The target is a CobQ/CobB/MinD/ParA nucleotide binding domain-containing protein.

Target sequence: MIVSVASGKGGTGKTLVATSLALAVSERASVQILDCDVEEPNANLFLRASIERTEPVYVPTPRIDADRCNHCGRCAEVCAYHAIASLPSKVIVFPELCHGCGACSYLCPESAIVEANRQVGVVEVGYRGNLELVQGRLNTGEPMPTPVIRKTKMCIYGQTDNHRDVIIDVAPGTSCPVVEAVN

Starting minibinder sequence: MTDEERREAMKDAIKELFRSFLKAMDEGKLTAEYIAAILIIAPKPLDPEKFPDPEDYPPYNVLYFNEEDLKLPPEELEKKVREVIEKIIDNL

In silico complex, binder last:
């Protein structure tokens, strides 16, 4: 059974509810709790789980092969986030603006764009008895929480030997964004 | 422990949490406004790749109060909060 806990306002009670449920279930059964507030994970303040593993989260980011590039500017035209500037003699990538969609690499007529991994955060895994905490932590200054949130949620599906209940502490939001943020 | 026993443990924990909210309101320790503003529980993850439209999410098992509900007089809001919590407990 998977349960999501969310808030209609940017309130503090959401995390208390999620952690209280996790602790109550852990008295009788194995339980996994996900802290998806990756900009400021705080569930472990209540859980006091021991962090035992840390895994990096990457976003594929374009790198231009200057020897193959014909300076057509197609990559700059297709980038919805303006992460690529096409100058007459050089193509410049702004990795912080890149969302990792791969459109520029796919559409390059000379195949001059390869993707390299940029680390944007980590996923940390901790334990307290029957409770497993999975928390995402976004690197300072990174604008996009979504890749870290997605990687955190993938820990539900990455376990083959444990079939257990999951509690998800969803990032704070309003009533409409709360429905979307459970995503 | 069986999968069914694990699921009953989660359902029991959710029921006890909601019963504790009812008790805390009876004792004056929590307000219906506080509960209505902070608590949305869905019994399964909402997968955005499978359910991209918010209107496709199942409305049952979601505790949600709109802006007009939150403007109700305190006694009317408390009555509504209690009714929704009791309905969720009965349907788990």

The structures and binding effects described here are all computed predictions, not measurements.

Round 1 tries M10V in the binder's first helix, and predicted binding is about unchanged. Met10 lies against target Met1, Val3, Val25, Asp165 and Ile167, whereas the shorter valine reaches target Met1 and Val166. The binder shifts, giving up hydrogen bonds to target His163 while its Arg6 finds the backbone of target Asp165. The rearrangement may offset the lost packing. The starting design remains the reference, the running best on which each variant is built.

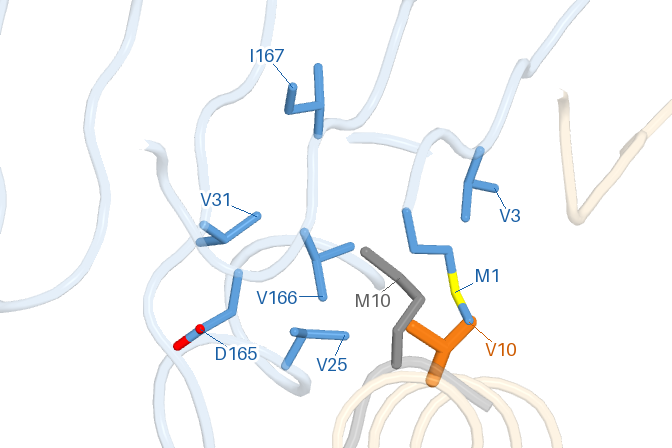
M10V, with the old side chain in gray, the new one in orange and target residues, including Met1, Val3 and Val166, in blue. Throughout, dashed lines are the polar contacts of just the one model drawn; the description keeps to bonds found in a majority of the models.

Round 2, I38M + A42G, is predicted to diminish binding. Binder Ile38, in helix 2, only grazes target Ala6 and Gly13, and binder Ala42, in strand 1, hardly meets target Ile2. The variant cannot be placed reliably, so contacts offer no explanation. Glycine might loosen the strand, but either replacement could be responsible, and both are dropped.

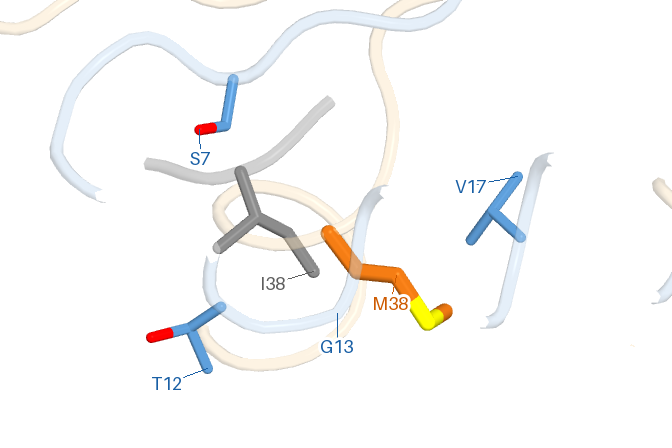
I38M with target Ser7, Thr12, Gly13 and Val17.

In round 3 the replacement is I40A, and the predicted effect is negative. Ile40, in the binder's first strand, makes only marginal contact with target Ser4, and the alanine variant has no dependable docking. Beta-branched residues generally support strands better than alanine does, which may matter here. Ile40 stays.

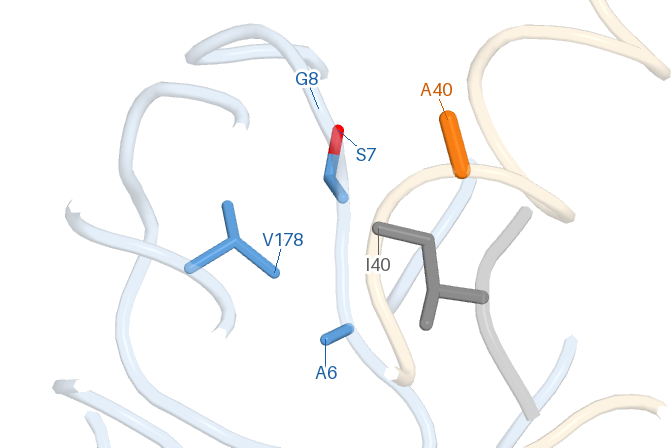
I40A laid onto the earlier design's pose, with target Ala6, Ser7, Gly8 and Val178.

Round 4 brings A37E + I38N to the end of helix 2, and the modelled interaction gets much stronger. Previously, binder Ala37 makes a backbone hydrogen bond with target Gly8, and binder Ile38 is scarcely engaged. After a shift in pose, the Glu37 backbone bonds to that of target Lys9 and Gly10. Asn38 takes over the link to target Gly8, rests against Gly10, and hydrogen-bonds to the backbone of Gly11 and Thr12 as well as to the Thr12 side chain. Binder Tyr34 also gains a hydrogen bond to target Thr12.

A glycine-rich loop exposes backbone groups that a small amide can satisfy and a hydrocarbon cannot. That makes Asn38 the likelier contributor, although the pair is not separated. Both replacements enter the reference.

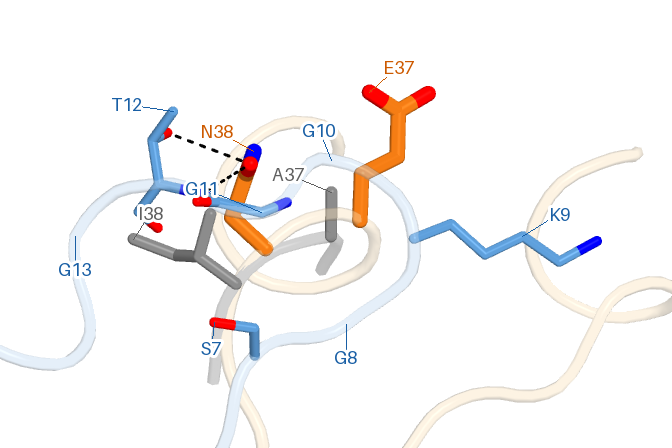
A37E + I38N beside the target stretch from Ser7 to Gly13.

Round 5, Y34L + I40M, is strongly disfavored by the calculation. In the reference, binder Tyr34 hydrogen-bonds to target Thr12, while binder Ile40 pairs its backbone with target Ala6 and sits against Ala6, Ser7 and Gly8. Leucine has no hydroxyl to offer, and methionine is unbranched and more flexible than isoleucine. With no trustworthy pose for the variant, these remain possible causes only. Neither replacement is kept.

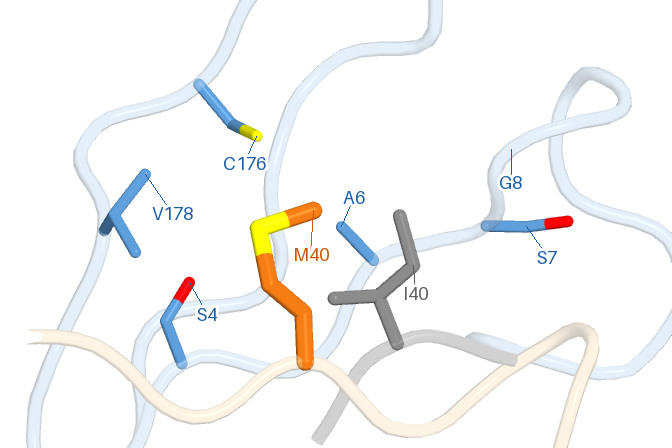
I40M with target Ser4, Ala6, Ser7, Gly8, Cys176 and Val178.

Round 6 makes the single replacement A9I, which is predicted to boost binding. Ala9, in helix 1, touches target Arg28, and isoleucine extends that contact to target Ala29, which the binder's Met1 releases. The larger side chain probably covers this helix end better, including the aliphatic part of the arginine. Ile9 is carried forward.

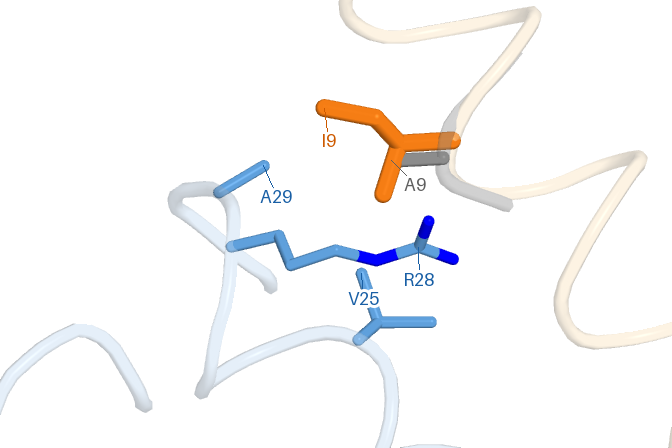
A9I next to target Val25, Arg28 and Ala29.

With R6F + Y34N in round 7, the modelled interaction gets weaker. Binder Arg6 sits loosely by the polar target loop of His163, Arg164 and Asp165, while phenylalanine settles against the nonpolar target Met1, Val3 and Val166. The pose moves, separating binder Met10 from target Asp165 and Ile167, and binder Ile9 from target Ala29. The shorter Asn34 also misses the hydrogen bond to target Thr12. The new packing apparently fails to repay these losses, and the reference stands.

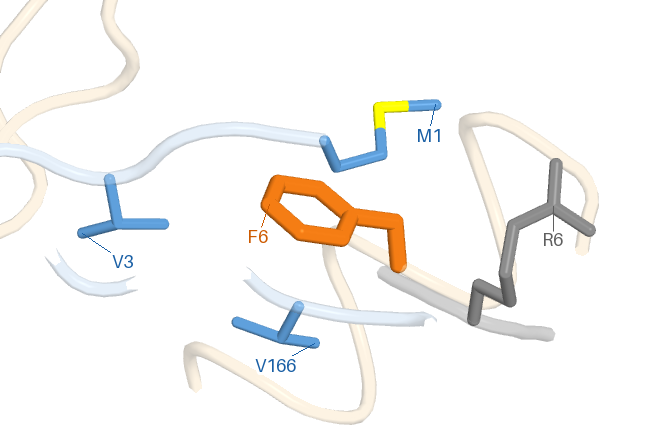
R6F, with the old binder laid onto the new pose, near target Met1, Val3 and Val166.

Round 8 tests P43I + F51Y, and the predicted effect is positive. Binder position 43, in strand 1, only skims target Met1, Ile2 and Val3 with either residue. In the following loop, Phe51 has no lasting contact, whereas Tyr51 makes a backbone hydrogen bond to target Tyr157. Binder Pro48 now also meets that tyrosine, binder Asp3 touches target His163, and binder Arg6 forms a salt bridge with target Asp165.

Removing proline restores a backbone NH and may let the strand sit more naturally, but the credit cannot be divided. Both replacements join the reference.

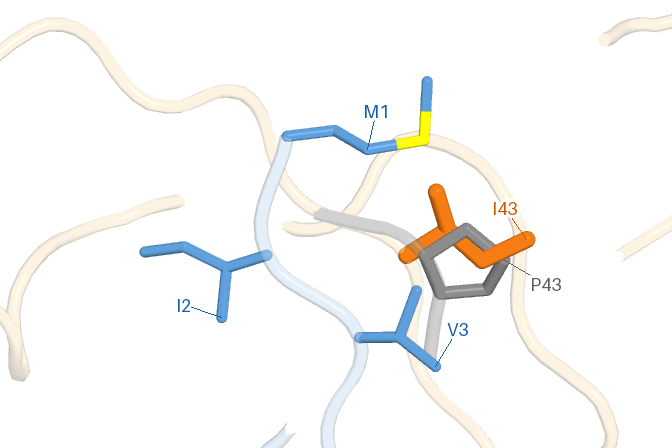
P43I alongside target Met1, Ile2 and Val3.

Round 9, P48W + P54F, leaves predicted binding about level. In the binder's loop, Pro48 leans on target Tyr157, and Pro54 on target Lys153, Met154 and Tyr157. Trp48 instead reaches target Asn183, Phe54 finds no stable partner, and the hydrogen bonds from binder Tyr51 and Tyr57 to target Tyr157 disappear. The contacts do not explain why this costs so little. Both prolines are retained.

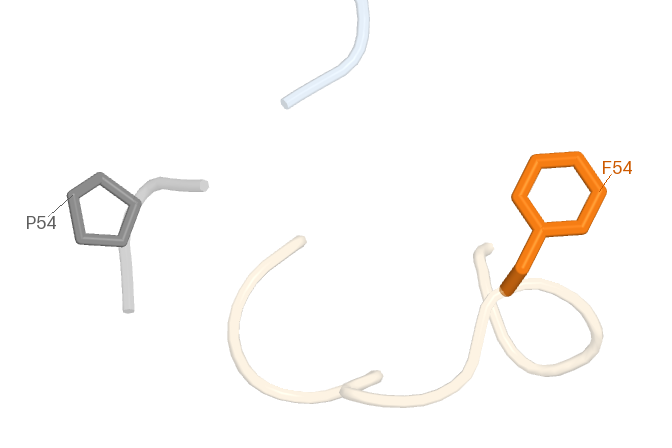
P54F, with the old binder laid onto the new pose and no target residue close enough to draw.

For K11Y in round 10, the calculation shows no clear preference. Lysine and tyrosine both lie against target Met1 from helix 1, suggesting that a methylene chain and a ring serve similarly there. Binder Ile14 and Ile43 gain contact with target Met1, while the binder's loop loses some of its hold on target Met154 and Tyr157. The reference keeps Lys11.

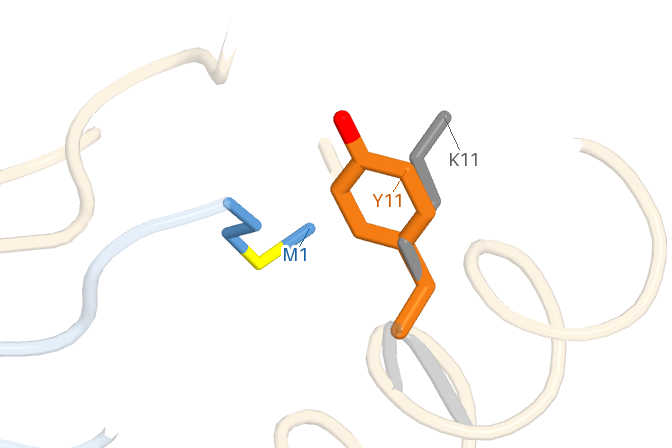
K11Y beside target Met1.

Round 11 applies N38I + I43P, and the predicted effect is strongly negative. Asn38's hydrogen bonds with target Gly8, Gly11 and Thr12 give way to a simple contact between Ile38 and target Gly13. Position 43 stays at the fringe of the interface, but binder Arg6 loses its salt bridge to target Asp165. The missing asparagine network is the most visible explanation, consistent with round 4, though proline in the strand may add to the cost. The pair is discarded.

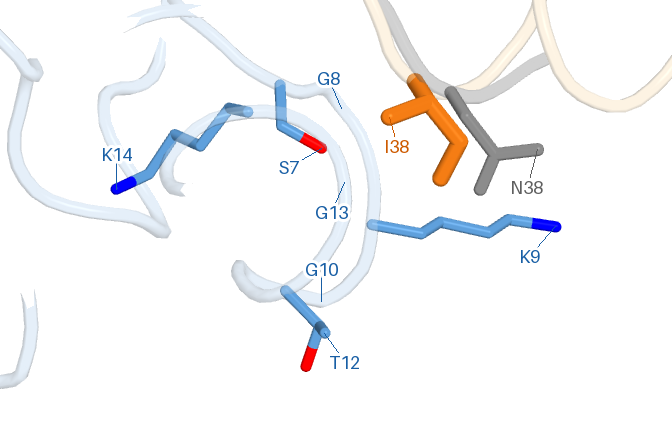
N38I with target Gly8, Lys9, Gly10, Thr12 and Gly13.

In round 12, I40L + I43M makes little difference to the modelled interaction. Leu40 preserves the backbone bond and packing with target Ala6, trading target Ser7 and Gly8 for Val178. Met43 is as lightly engaged as isoleucine. Beta branching therefore seems dispensable at these strand positions when the backbone pairing survives. The reference is unchanged.

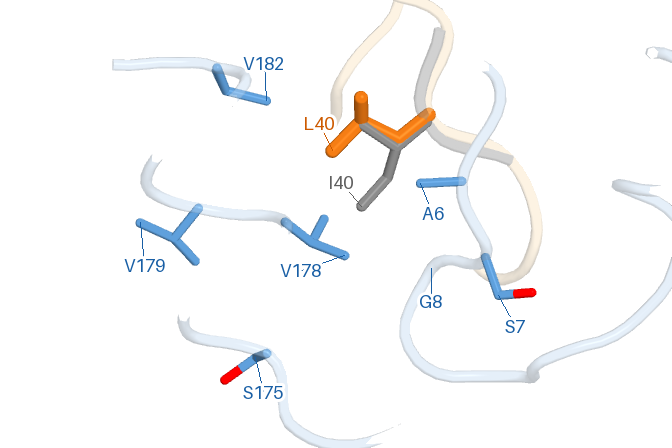
I40L among target Ala6, Ser7, Gly8 and Val178.

Round 13 pairs L46S + Y51F in the binder's loop, with a roughly neutral predicted effect. Serine gives up Leu46's packing against target Met1 and Ile2, and Phe51 loses the backbone bond to target Tyr157. New contacts from binder Ala42 to target Ala181 and from binder Ile43 to target Met1 may compensate. This hints that Ile43 matters more than Tyr51 in round 8, without isolating it. Neither replacement is adopted.

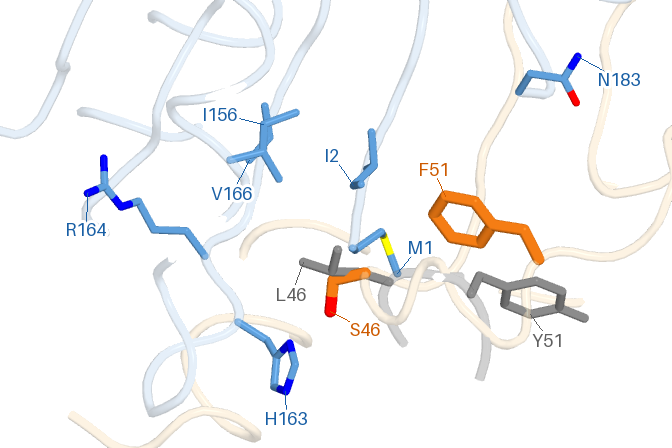
L46S + Y51F with target residues including Met1, Ile2, His163 and Arg164.

Round 14, E37R + A42E, is neither favored nor disfavored by the calculation. Arg37 keeps the backbone bonds to target Lys9 and Gly10, and Glu42 keeps the one to target Ser4 while adding contact with Cys176. Both binder positions work mainly through the main chain, which probably explains why even a charge reversal at 37 is tolerated. Glu37 and Ala42 remain.

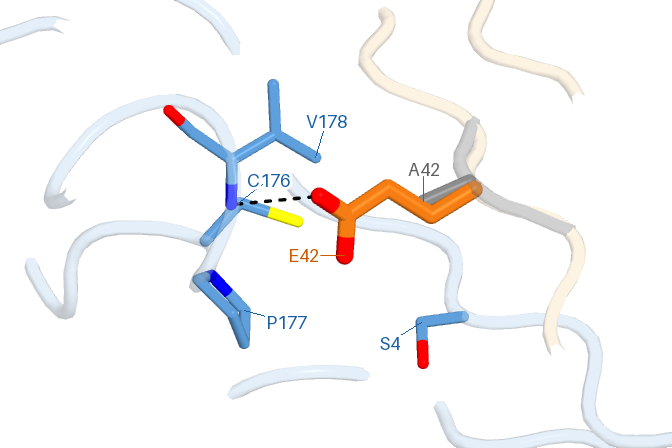
A42E near target Ser4, Cys176, Pro177 and Val178.

Round 15 takes Y34L alone, and predicted binding holds about steady. The hydrogen bond to target Thr12 goes, leucine makes no persistent contact, and binder Leu39 moves from target Gly13 to Lys14. The tyrosine's bond thus looks optional. That points toward I40M in round 5 and R6F in round 7, or toward those combinations, although the backgrounds differ and Asn34 is never tested alone. Tyr34 stays in the reference.

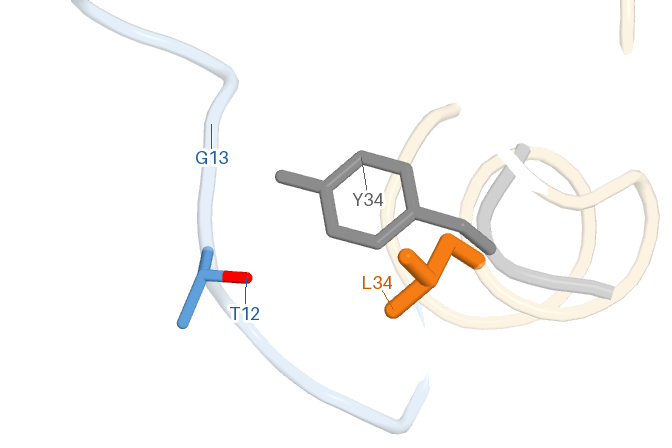
Y34L by target Thr12 and Gly13.

Round 16 introduces I40R + P54E, and the modelled interaction is about as strong as before. Arg40 reproduces isoleucine's backbone bond to target Ala6 and its packing along Ala6, Ser7 and Gly8, presumably helped by its aliphatic stem. Glu54 forms a salt bridge with target Lys153, hydrogen-bonds to target Ser4 and Tyr157, and touches target Ile156 and Ile168. The cost of stripping water from charged groups may cancel these gains. The pair is not carried forward.

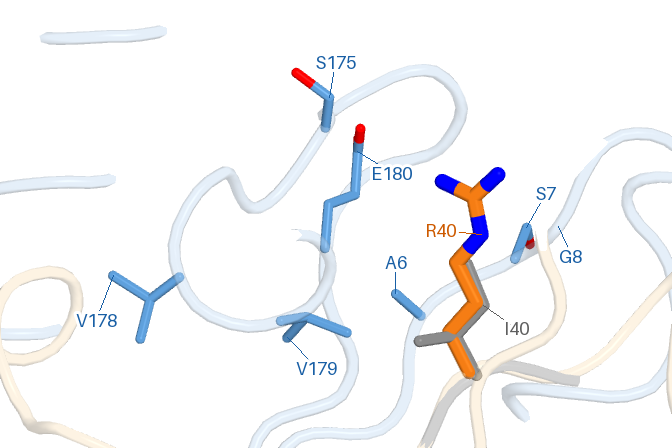
I40R with target Ala6, Ser7, Gly8, Ser175 and Val178.

The best design overall is the reference from round 8, which carries A9I + A37E + I38N + P43I + F51Y. It is predicted to bind far better than the start, and its interface is modelled with confidence.

Final sequence: MTDEERREIMKDAIKELFRSFLKAMDEGKLTAEYIAENLIIAIKPLDPEKYPDPEDYPPYNVLYFNEEDLKLPPEELEKKVREVIEKIIDNL

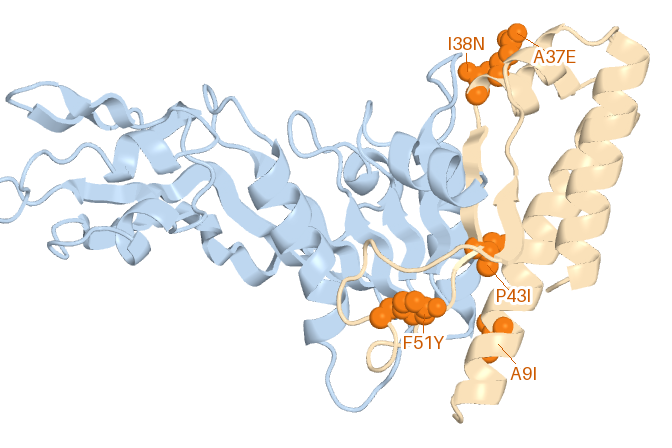
The whole final complex, with the target in pale blue, the binder in pale orange and side chains that differ from the start as orange spheres.

For this target, the predictions chiefly favor a binder that satisfies the glycine-rich loop and pairs with the N-terminal strand. A small polar amide, Asn, appears to suit binder position 38 much better than isoleucine, though it always changes with a partner. Binder positions 37, 40, 42 and 44 supply backbone hydrogen bonds. Position 40 accepts Ile, Leu or Arg, while Ala is disfavored and Met is suspect. Ile or Met serves at 43, and variants with Pro43 or Gly42 fare worse, so those strand-weakening residues are best avoided.

On helix 1, the calculation favors Ile over Ala at binder position 9, against target Arg28 and Ala29. It accepts nonpolar Met or Val at 10, and Arg looks safer than Phe at 6, beside target Asp165. Binder positions 11, 34, 46, 48, 51 and 54 each tolerate some change, and extra bulk or new contacts there do not reliably improve predicted binding.